# Reshaping a minibinder for an IS200-like transposase domain

The target is a bacterial protein containing an IS200-like transposase domain. Its site combines a long loop, a neighbouring helix and a strand with the loop leading into it. The binder is a 64-residue miniprotein with three helices.

Target sequence: MLDRSMNTLPAHLITWTTYGTWLPGDERGSFVDDRIEGPGRSRAKPKLEASARSKATQSVIKLSDEARNIVDQAIREHAAHKGWTLIALNVRTNHVHLVISGGPSPERVMNEMKSWATRALRSGGLYGADQKVWTRHGSTRHVHTDASLRRAVSYVLNEQ

Starting binder: MTEAELRAAVDRIKDAFYFNGPSSVTKEAVEYYYEEAEDLPDLDPDYREYAKELLIDIYAALVA

Backbone model:
Amino acid sequence: MLDRSMNTLPAHLITWTTYGTWLPGDERGSFVDDRIEGPGRSRAKPKLEASARSKATQSVIKLSDEARNIVDQAIREHAAHKGWTLIALNVRTNHVHLVISGGPSPERVMNEMKSWATRALRSGGLYGADQKVWTRHGSTRHVHTDASLRRAVSYVLNEQ
Amino acid sequence: MTEAELRAAVDRIKDAFYFNGPSSVTKEAVEYYYEEAEDLPDLDPDYREYAKELLIDIYAALVA
């Protein structure tokens, strides 16, 4: 579970989802930002619309209990191997939240965790080599203060 | 718009969408920054490809 650490800042709150899923909006008040709207200009983009319509190539991934355990263990083992401080972790059927410090850029941390989790899932026979398990991207938020760290940890462990 | 401003805006959109879900960004915002990523002169080509692919993925989710 959580490792107690006296030197946990700065930390990062990292979130990603399984392929074909995203978090529901409006349900989370603690970390919900204002809606991002454009500068008030909009026009049709046929190339963008065409590219977007062509994206559906695989069924949505939801993680079984066995898959969730494999992902959880792979993340904990990789953090320990790299010497990164994993402060909180929650692996759900369609997303992963973690709070971590001591690593390189949070984007690299996220990509390494996805890669190791995918490798563990494939070694366990749960997904094929050609299946996409995760979304390509994710969220990486900076956590700068003890107060925001406590909120991030509570969010990961209690508010999903 | 500068490259720095584009990168910051795209990062905000990515973070909001993947943390808060589709309701956190408008289709119009994604369309605008997709156009900027496509058209900004002297933008690093690898970043241009990354930003366009990211915004296409987000747009697809918004219109699904």
């Amino acid at each position: 579970m959580l490792d107690r650490s006296m030197n946990t800042l700065p930390a990062h709150l990292i979130t990603w989802t399984t392929y074909g899923t995203w978090l529901p909006g409006d349900e989370r008040g603690s970390f919900v930002d204002d809606r991002i709207e454009g500068p008030g200009r909009s026009r049709a983009k046929p190339k963008l619309e065409a590219s977007a319509r062509s994206k559906a190539t695989q069924s949505v991934i939801k993680l079984s209990d066995e898959a969730r355990n494999i992902v959880d263990q792979a993340i904990r083992e990789h953090a320990a191997h790299k010497g990164w401080t994993l402060i909180a972790l929650n692996v759900r059927t369609n997303h992963v939240h973690l709070v971590i410090s001591g690593g390189p850029s949070p984007e690299r941390v996220m990509n390494e965790m996805k890669s190791w989790a995918t490798r563990a899932l494939r070694s366990g026979g749960l997904y094929g080599a050609d299946q996409k398990v995760w979304t390509r991207h994710g969220s990486t938020r900076h956590v700068h203060t003890d107060a925001s760290l406590r909120r991030a940890v509570s969010y990961v462990l209690n508010e999903q | 718009m500068t490259e720095a401003e584009l990168r910051a805006a795209v990062d905000r959109i990515k973070d909001a969408f993947y943390f808060n879900g589709p309701s956190s960004v408008t289709k119009e915002a994604v369309e605008y920054y997709y156009e900027e990523a496509e058209d900004l002169p002297d933008l690093d080509p690898d970043y241009r490809e990354y930003a366009k692919e990211l915004l296409i993925d987000i747009y697809a989710a918004l219109v699904a």

At the start, the binder's first helix lies against target Ser139 to Arg141, and the loop after it runs along Ile36. Its other helices reach the target helix around Leu48 and the loop at Arg136 and His137. Every structure and outcome here comes from computation, with nothing measured in the lab. Each design makes its swaps on the best design so far and is compared with it.

## F19E

With F19E in the first helix, the design is expected to be a stronger binder. Binder Phe19 packed against target Leu13, Thr15, Phe31, Ser139, Arg141 and Tyr155. Glutamate touches less of that surface, but it stays against Phe31 and takes over the salt bridge to Arg141 from binder Asp15. Binder Lys14 also gains a hydrogen bond to target Thr140. A well-placed charge seems to be worth more here than broad aromatic contact, and Glu19 is carried forward.

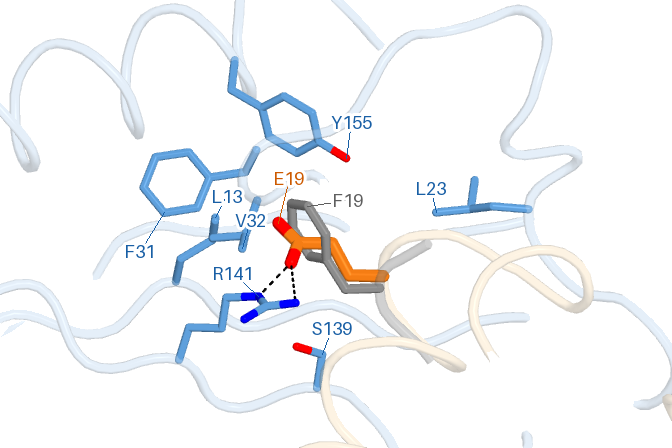
F19E near target Phe31, Ser139 and Arg141, with the old side chain in gray, the new one in orange and target residues in blue. Here and below, any dashes link polar atoms that lie close in one sampled model; a bond that most other predictions lack is treated as absent in the text.

## K14V + E31M + E35D

This trio is expected to make a much weaker binder, and no reliable complex emerges. Binder Lys14 hydrogen-bonded to target Gly138 and Thr140, which a valine side chain cannot do. In the second helix, Glu31 rested on target Leu48, and Glu35 paired with Arg43, a reach that may be too long for aspartate. Any of the swaps could be responsible.

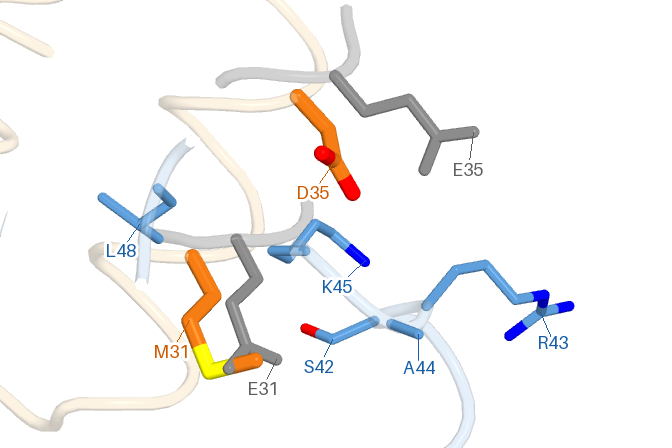
E31M and E35D beside target Arg43, Lys45 and Leu48.

## K14R + Y59F

A weaker binder is expected from K14R with Y59F. Binder Arg14 keeps the hydrogen bond to target Thr140 and adds a salt bridge to Glu107, though it loses the bond to the Gly138 backbone. In the third helix, Phe59 still lies on target Leu48 and Glu49 and now touches Ala52, but it lacks the hydroxyl that bonded to Glu49. Either lost bond might outweigh the gains.

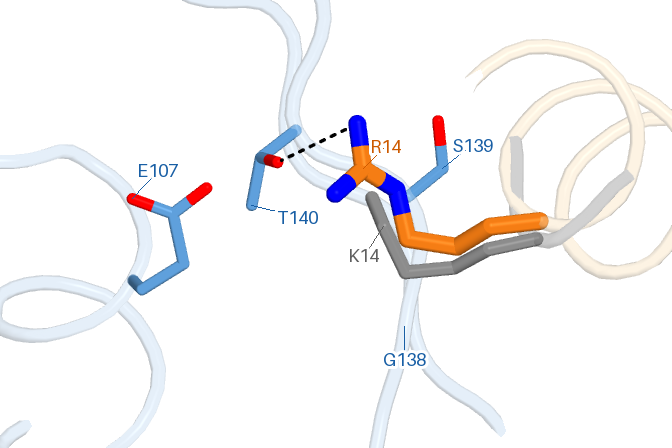
K14R with target Glu107, Gly138 and Thr140.

## Y59M

On its own, Y59M is also expected to give a weaker binder. Methionine packs against target Leu48 and Ala52 but gives up both the packing and the hydrogen bond that tyrosine made with Glu49. Since phenylalanine lacks that bond too, the tyrosine hydroxyl plausibly helps here, and Tyr59 stays.

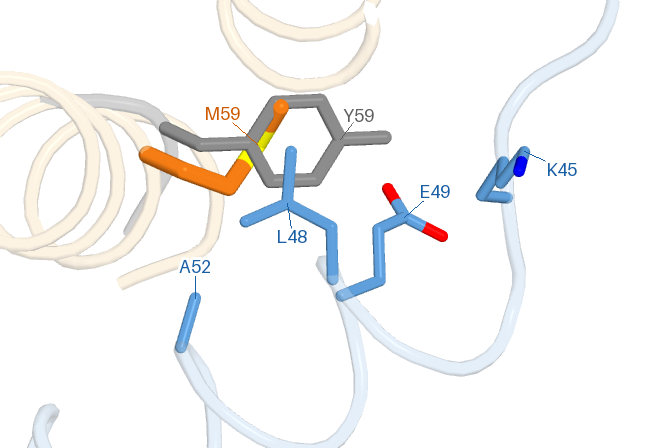
Y59M next to target Leu48, Glu49 and Ala52.

## L6F + D11N + E19F

These first-helix swaps leave a design expected to be a much weaker binder, with no dependable placement on the target. Restoring Phe19 removes the glutamate that paired with target Arg141. Yet the starting design docked with Phe19, so the other swaps may contribute. Neither binder Leu6 nor Asp11 touched the target consistently, so contacts do not explain their part.

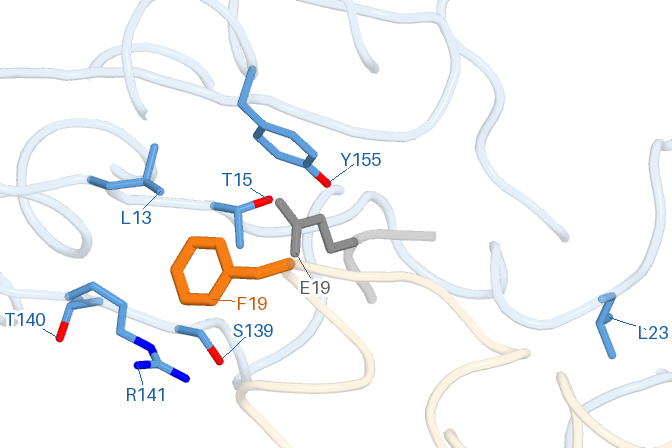
E19F among target Leu13, Ser139, Arg141 and Tyr155.

## Y18F + E19F

Pairing Y18F with E19F is expected to yield a much weaker binder, again without a trustworthy complex. Binder Tyr18 lay across target Thr135, His137, Gly138 and Ser139, and Glu19 paired with Arg141. This sequence differs from the start only by the hydroxyl of Tyr18, which suggests that the group matters, although no hydrogen bond appears to explain why.

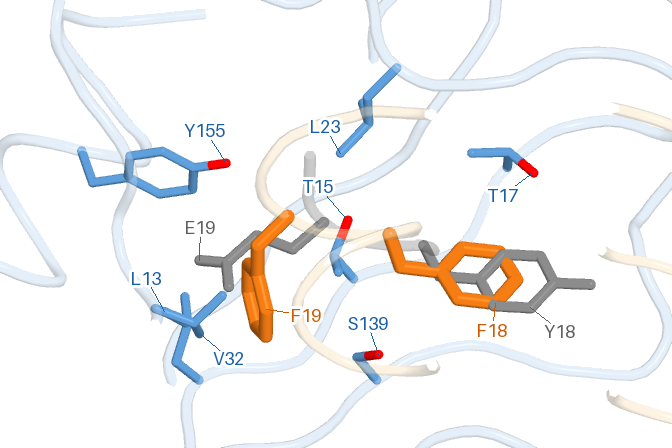
Y18F and E19F near target Leu13, Ser139 and Tyr155.

## R12G

R12G is expected to leave binding about unchanged. Binder Arg12, in the first helix, leaned on target Ile36, which glycine only grazes. Meanwhile binder Asn20 picks up a hydrogen bond to target Asp34. The arginine's contact looks dispensable, but removing it brings no advantage, so Arg12 remains.

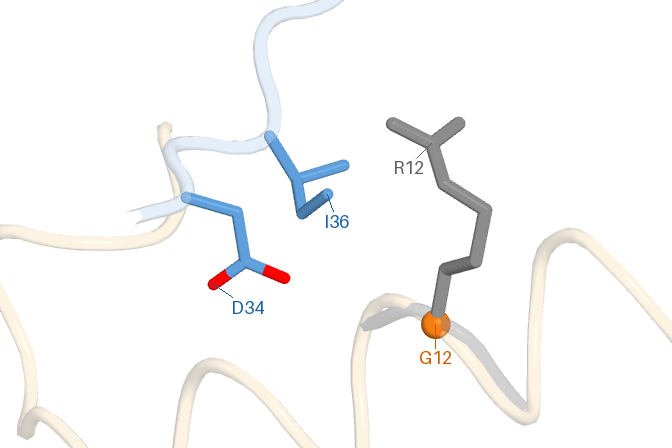
R12G beside target Asp34 and Ile36.

## G21D + E31K + L54N

The design with these three swaps is expected to be a much weaker binder and finds no convincing position on the target. Binder Gly21 sits in the loop, just brushing target Leu23, and may allow a turn that aspartate resists. Lys31 puts a positive charge where Glu31 rested on target Leu48, near Arg43 and Lys45. Asn54 replaces a leucine that packed on target His137. Their effects cannot be separated.

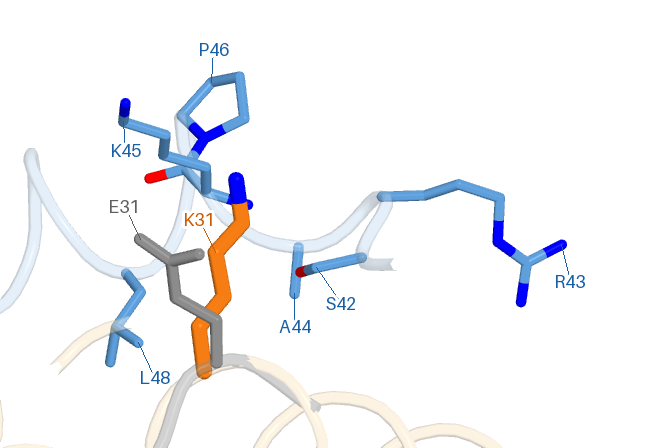
E31K laid onto the earlier design's pose, near target Arg43, Lys45 and Leu48.

## R12W + A61V

Combining R12W and A61V is expected to produce a much weaker binder, whose docking is uncertain. Both swaps add bulk, at binder Arg12 against target Ile36 and at binder Ala61 against target Trp22. Position 12 tolerated losing its side chain, but that need not mean it has room for tryptophan. Crowding at either spot is possible.

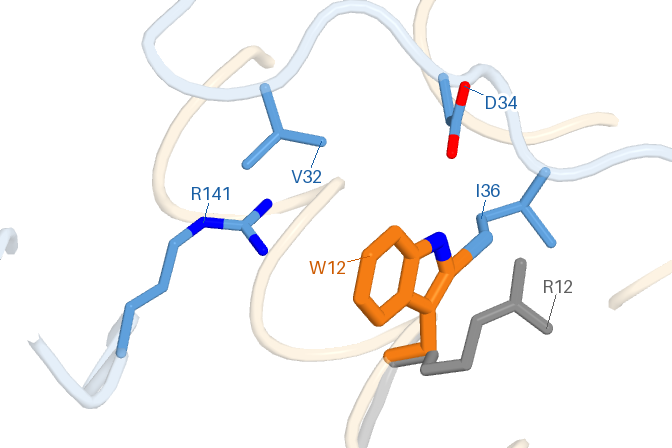
R12W with target Val32, Asp34, Ile36 and Arg141.

## N20G + E53D

Together, N20G and E53D are expected to make a stronger binder. Binder Asn20, at the end of the first helix, hydrogen-bonded to the backbone of target Val32. Glycine gives that up and only skims the target loop, while neighbouring Glu19 gains contact with target Thr15 and Ser30.

In the third helix, Asp53 keeps the salt bridge that glutamate made to target Arg136, adds one to Lys55 and hydrogen-bonds to His137. The shorter acid appears to suit this basic patch, though the glycine may share the credit. Both swaps are carried forward.

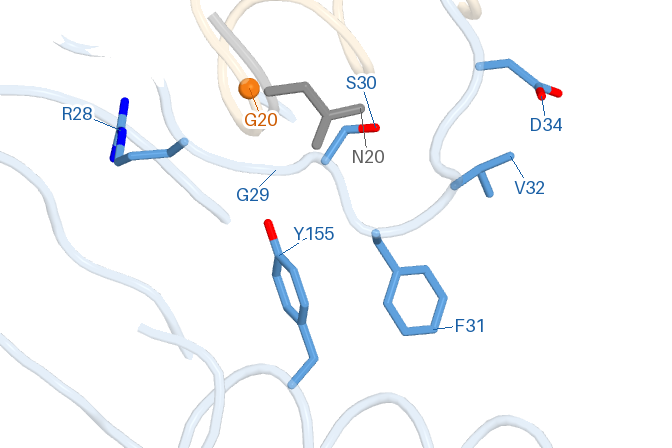
N20G alongside target Arg28, Gly29, Ser30 and Val32.

## E19W

Tryptophan at position 19 is expected to give a much weaker binder. It packs widely, reaching target Leu13, Ile14, His97 and Tyr155, and still hydrogen-bonds to Ser139. However, Glu19's salt bridge to Arg141 and its bond to the Phe31 backbone disappear. Binder Asp15 pairs with Arg141 instead, but both it and Lys14 lose their hydrogen bonds to target Thr140. As with phenylalanine, aromatic packing seems a poor trade for the polar network around glutamate.

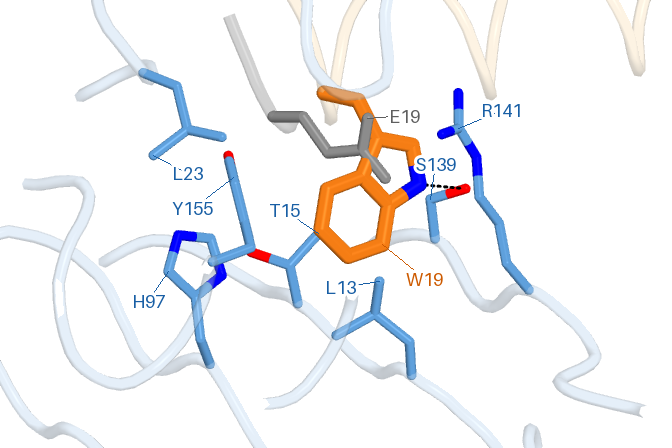
E19W among target Leu13, His97, Ser139, Arg141 and Tyr155.

## S24Y + D57Q

A much weaker binder is expected with S24Y and D57Q, and the complex cannot be modelled with confidence. Binder Ser24 made a backbone hydrogen bond with target Ile36, and a large ring could push those loops apart. Binder Asp57 formed salt bridges with target Lys55 and Arg136, which neutral glutamine cannot replace. Either change might be enough.

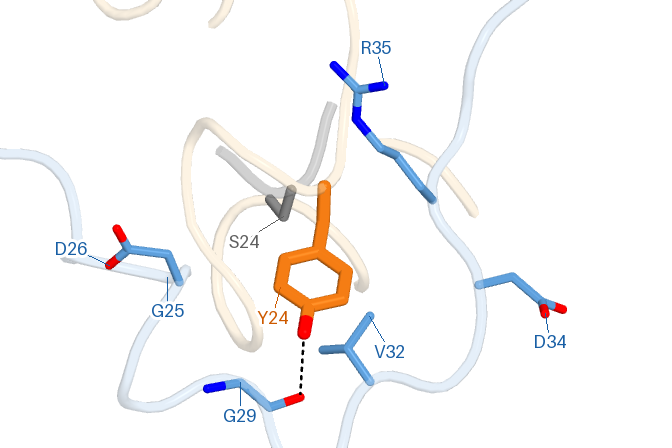
S24Y near target Val32, Asp34 and Arg35.

## E31I + L54E

This pair, too, is expected to be a much weaker binder, with no credible docking. Isoleucine cannot supply binder Glu31's hydrogen bond to target Ser42, and Glu54 puts a charge where leucine packed against target His137. Every replacement at these positions has fared badly, though always alongside other swaps.

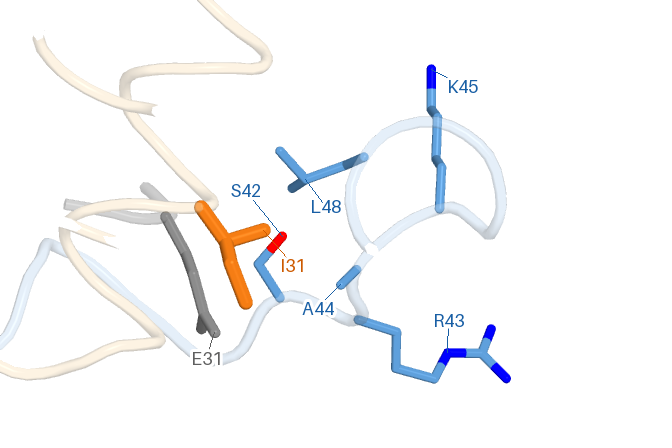
E31I beside target Ser42, Lys45 and Leu48.

## E28S + I56E + D57E

With these swaps the design is expected to be a stronger binder. Binder Glu28 hardly reached target Ser42, whereas the smaller serine settles against Gly38. Binder Ile56 packed on target Leu48, Ser51 and Lys55, and its glutamate replacement hydrogen-bonds to Ser51 and pairs with Lys55.

Glu57 leaves Lys55, keeps the salt bridge to Arg136 and hydrogen-bonds to the backbone of target Arg136 and His137. The acids seem to divide the basic patch between them, though no single swap can claim the gain. All three are carried forward.

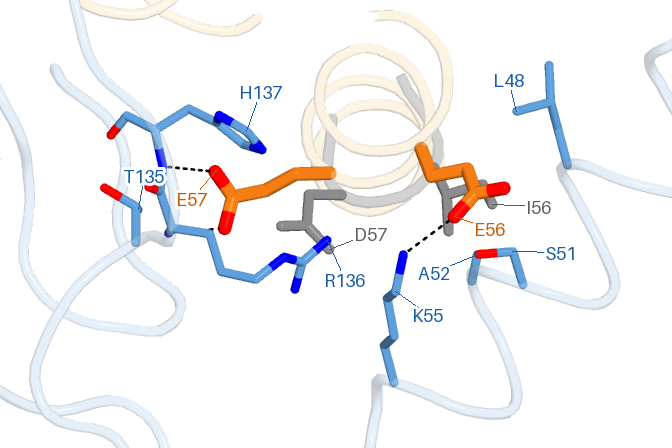
I56E and D57E with target Ser51, Lys55, Arg136 and His137.

## E56N

Expected binding stays about the same with E56N. Asparagine loses the salt bridge to target Lys55, but it keeps the hydrogen bond to Ser51, adds one to Arg136 and touches Leu48. A neutral polar side chain apparently serves as well as a charged one here. With nothing gained, Glu56 stays.

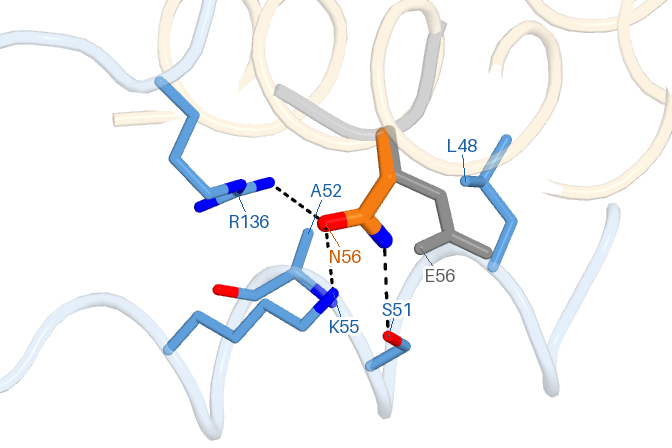
E56N near target Leu48, Ser51, Lys55 and Arg136.

## V25A + Y34R + E56D

These swaps are expected to result in a much weaker binder, with no well-defined complex. Binder Val25 only brushed target Arg35 and Ile36. Tyr34 lay on target Ala44, Lys47 and Leu48, so arginine there trades a ring for a positive charge beside a lysine. Asp56 may fall short of target Lys55, although asparagine managed without that salt bridge. Y34R is a reasonable suspect, but it is not tested alone.

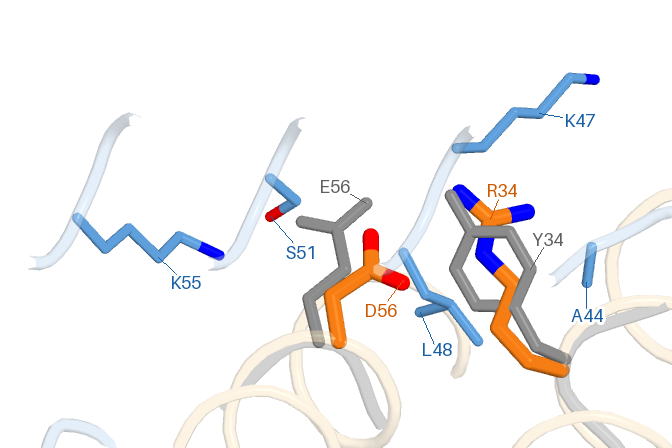
Y34R and E56D laid onto the earlier design's pose, near target Lys47, Leu48, Ser51 and Lys55.

## What this target wants

The best design overall carries F19E + N20G + E28S + E53D + I56E + D57E. It is expected to be a much stronger binder than the start, and its interface is predicted with confidence.

Final binder: MTEAELRAAVDRIKDAFYEGGPSSVTKSAVEYYYEEAEDLPDLDPDYREYAKDLLEEIYAALVA

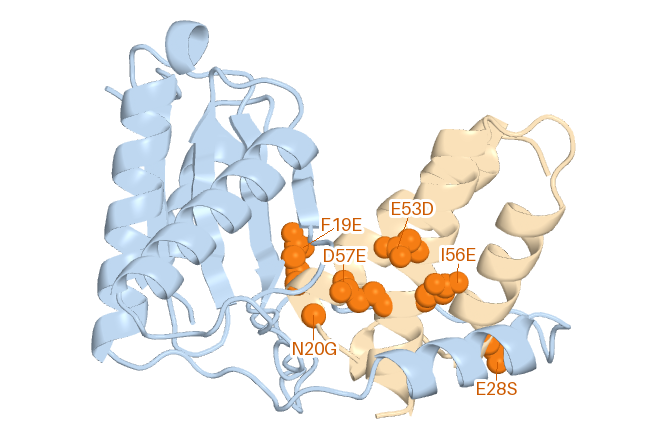
The whole final complex, with the target in pale blue, the binder in pale orange and side chains that differ from the start as orange spheres.

The predictions favor acidic side chains facing the target's basic ones. The clearest case is binder Glu19 at target Arg141, flanked by Lys14 and Asp15 bonding to the same strand. Binder Asp53 and Glu57 serve target Arg136 and His137, while position 56 accepts glutamate or asparagine beside Ser51.

Around those charges, the modelled interface relies on packing from binder Tyr18 and Leu54 at target His137, and from Glu31, Tyr34 and Tyr59 at Leu48. The binder's loop holds target Ile36 through the backbone of Ser24 and Thr26. Small residues at 20 and 28 suit the target's long loop, though each arrived with other swaps.

The predictions argue against aromatic residues at 19 and against replacing Tyr59 with methionine. On less direct evidence, they also discourage removing the hydroxyl of Tyr18, adding bulk at 12, 24 or 61, neutralizing 57, and placing positive charge at 31 or 34.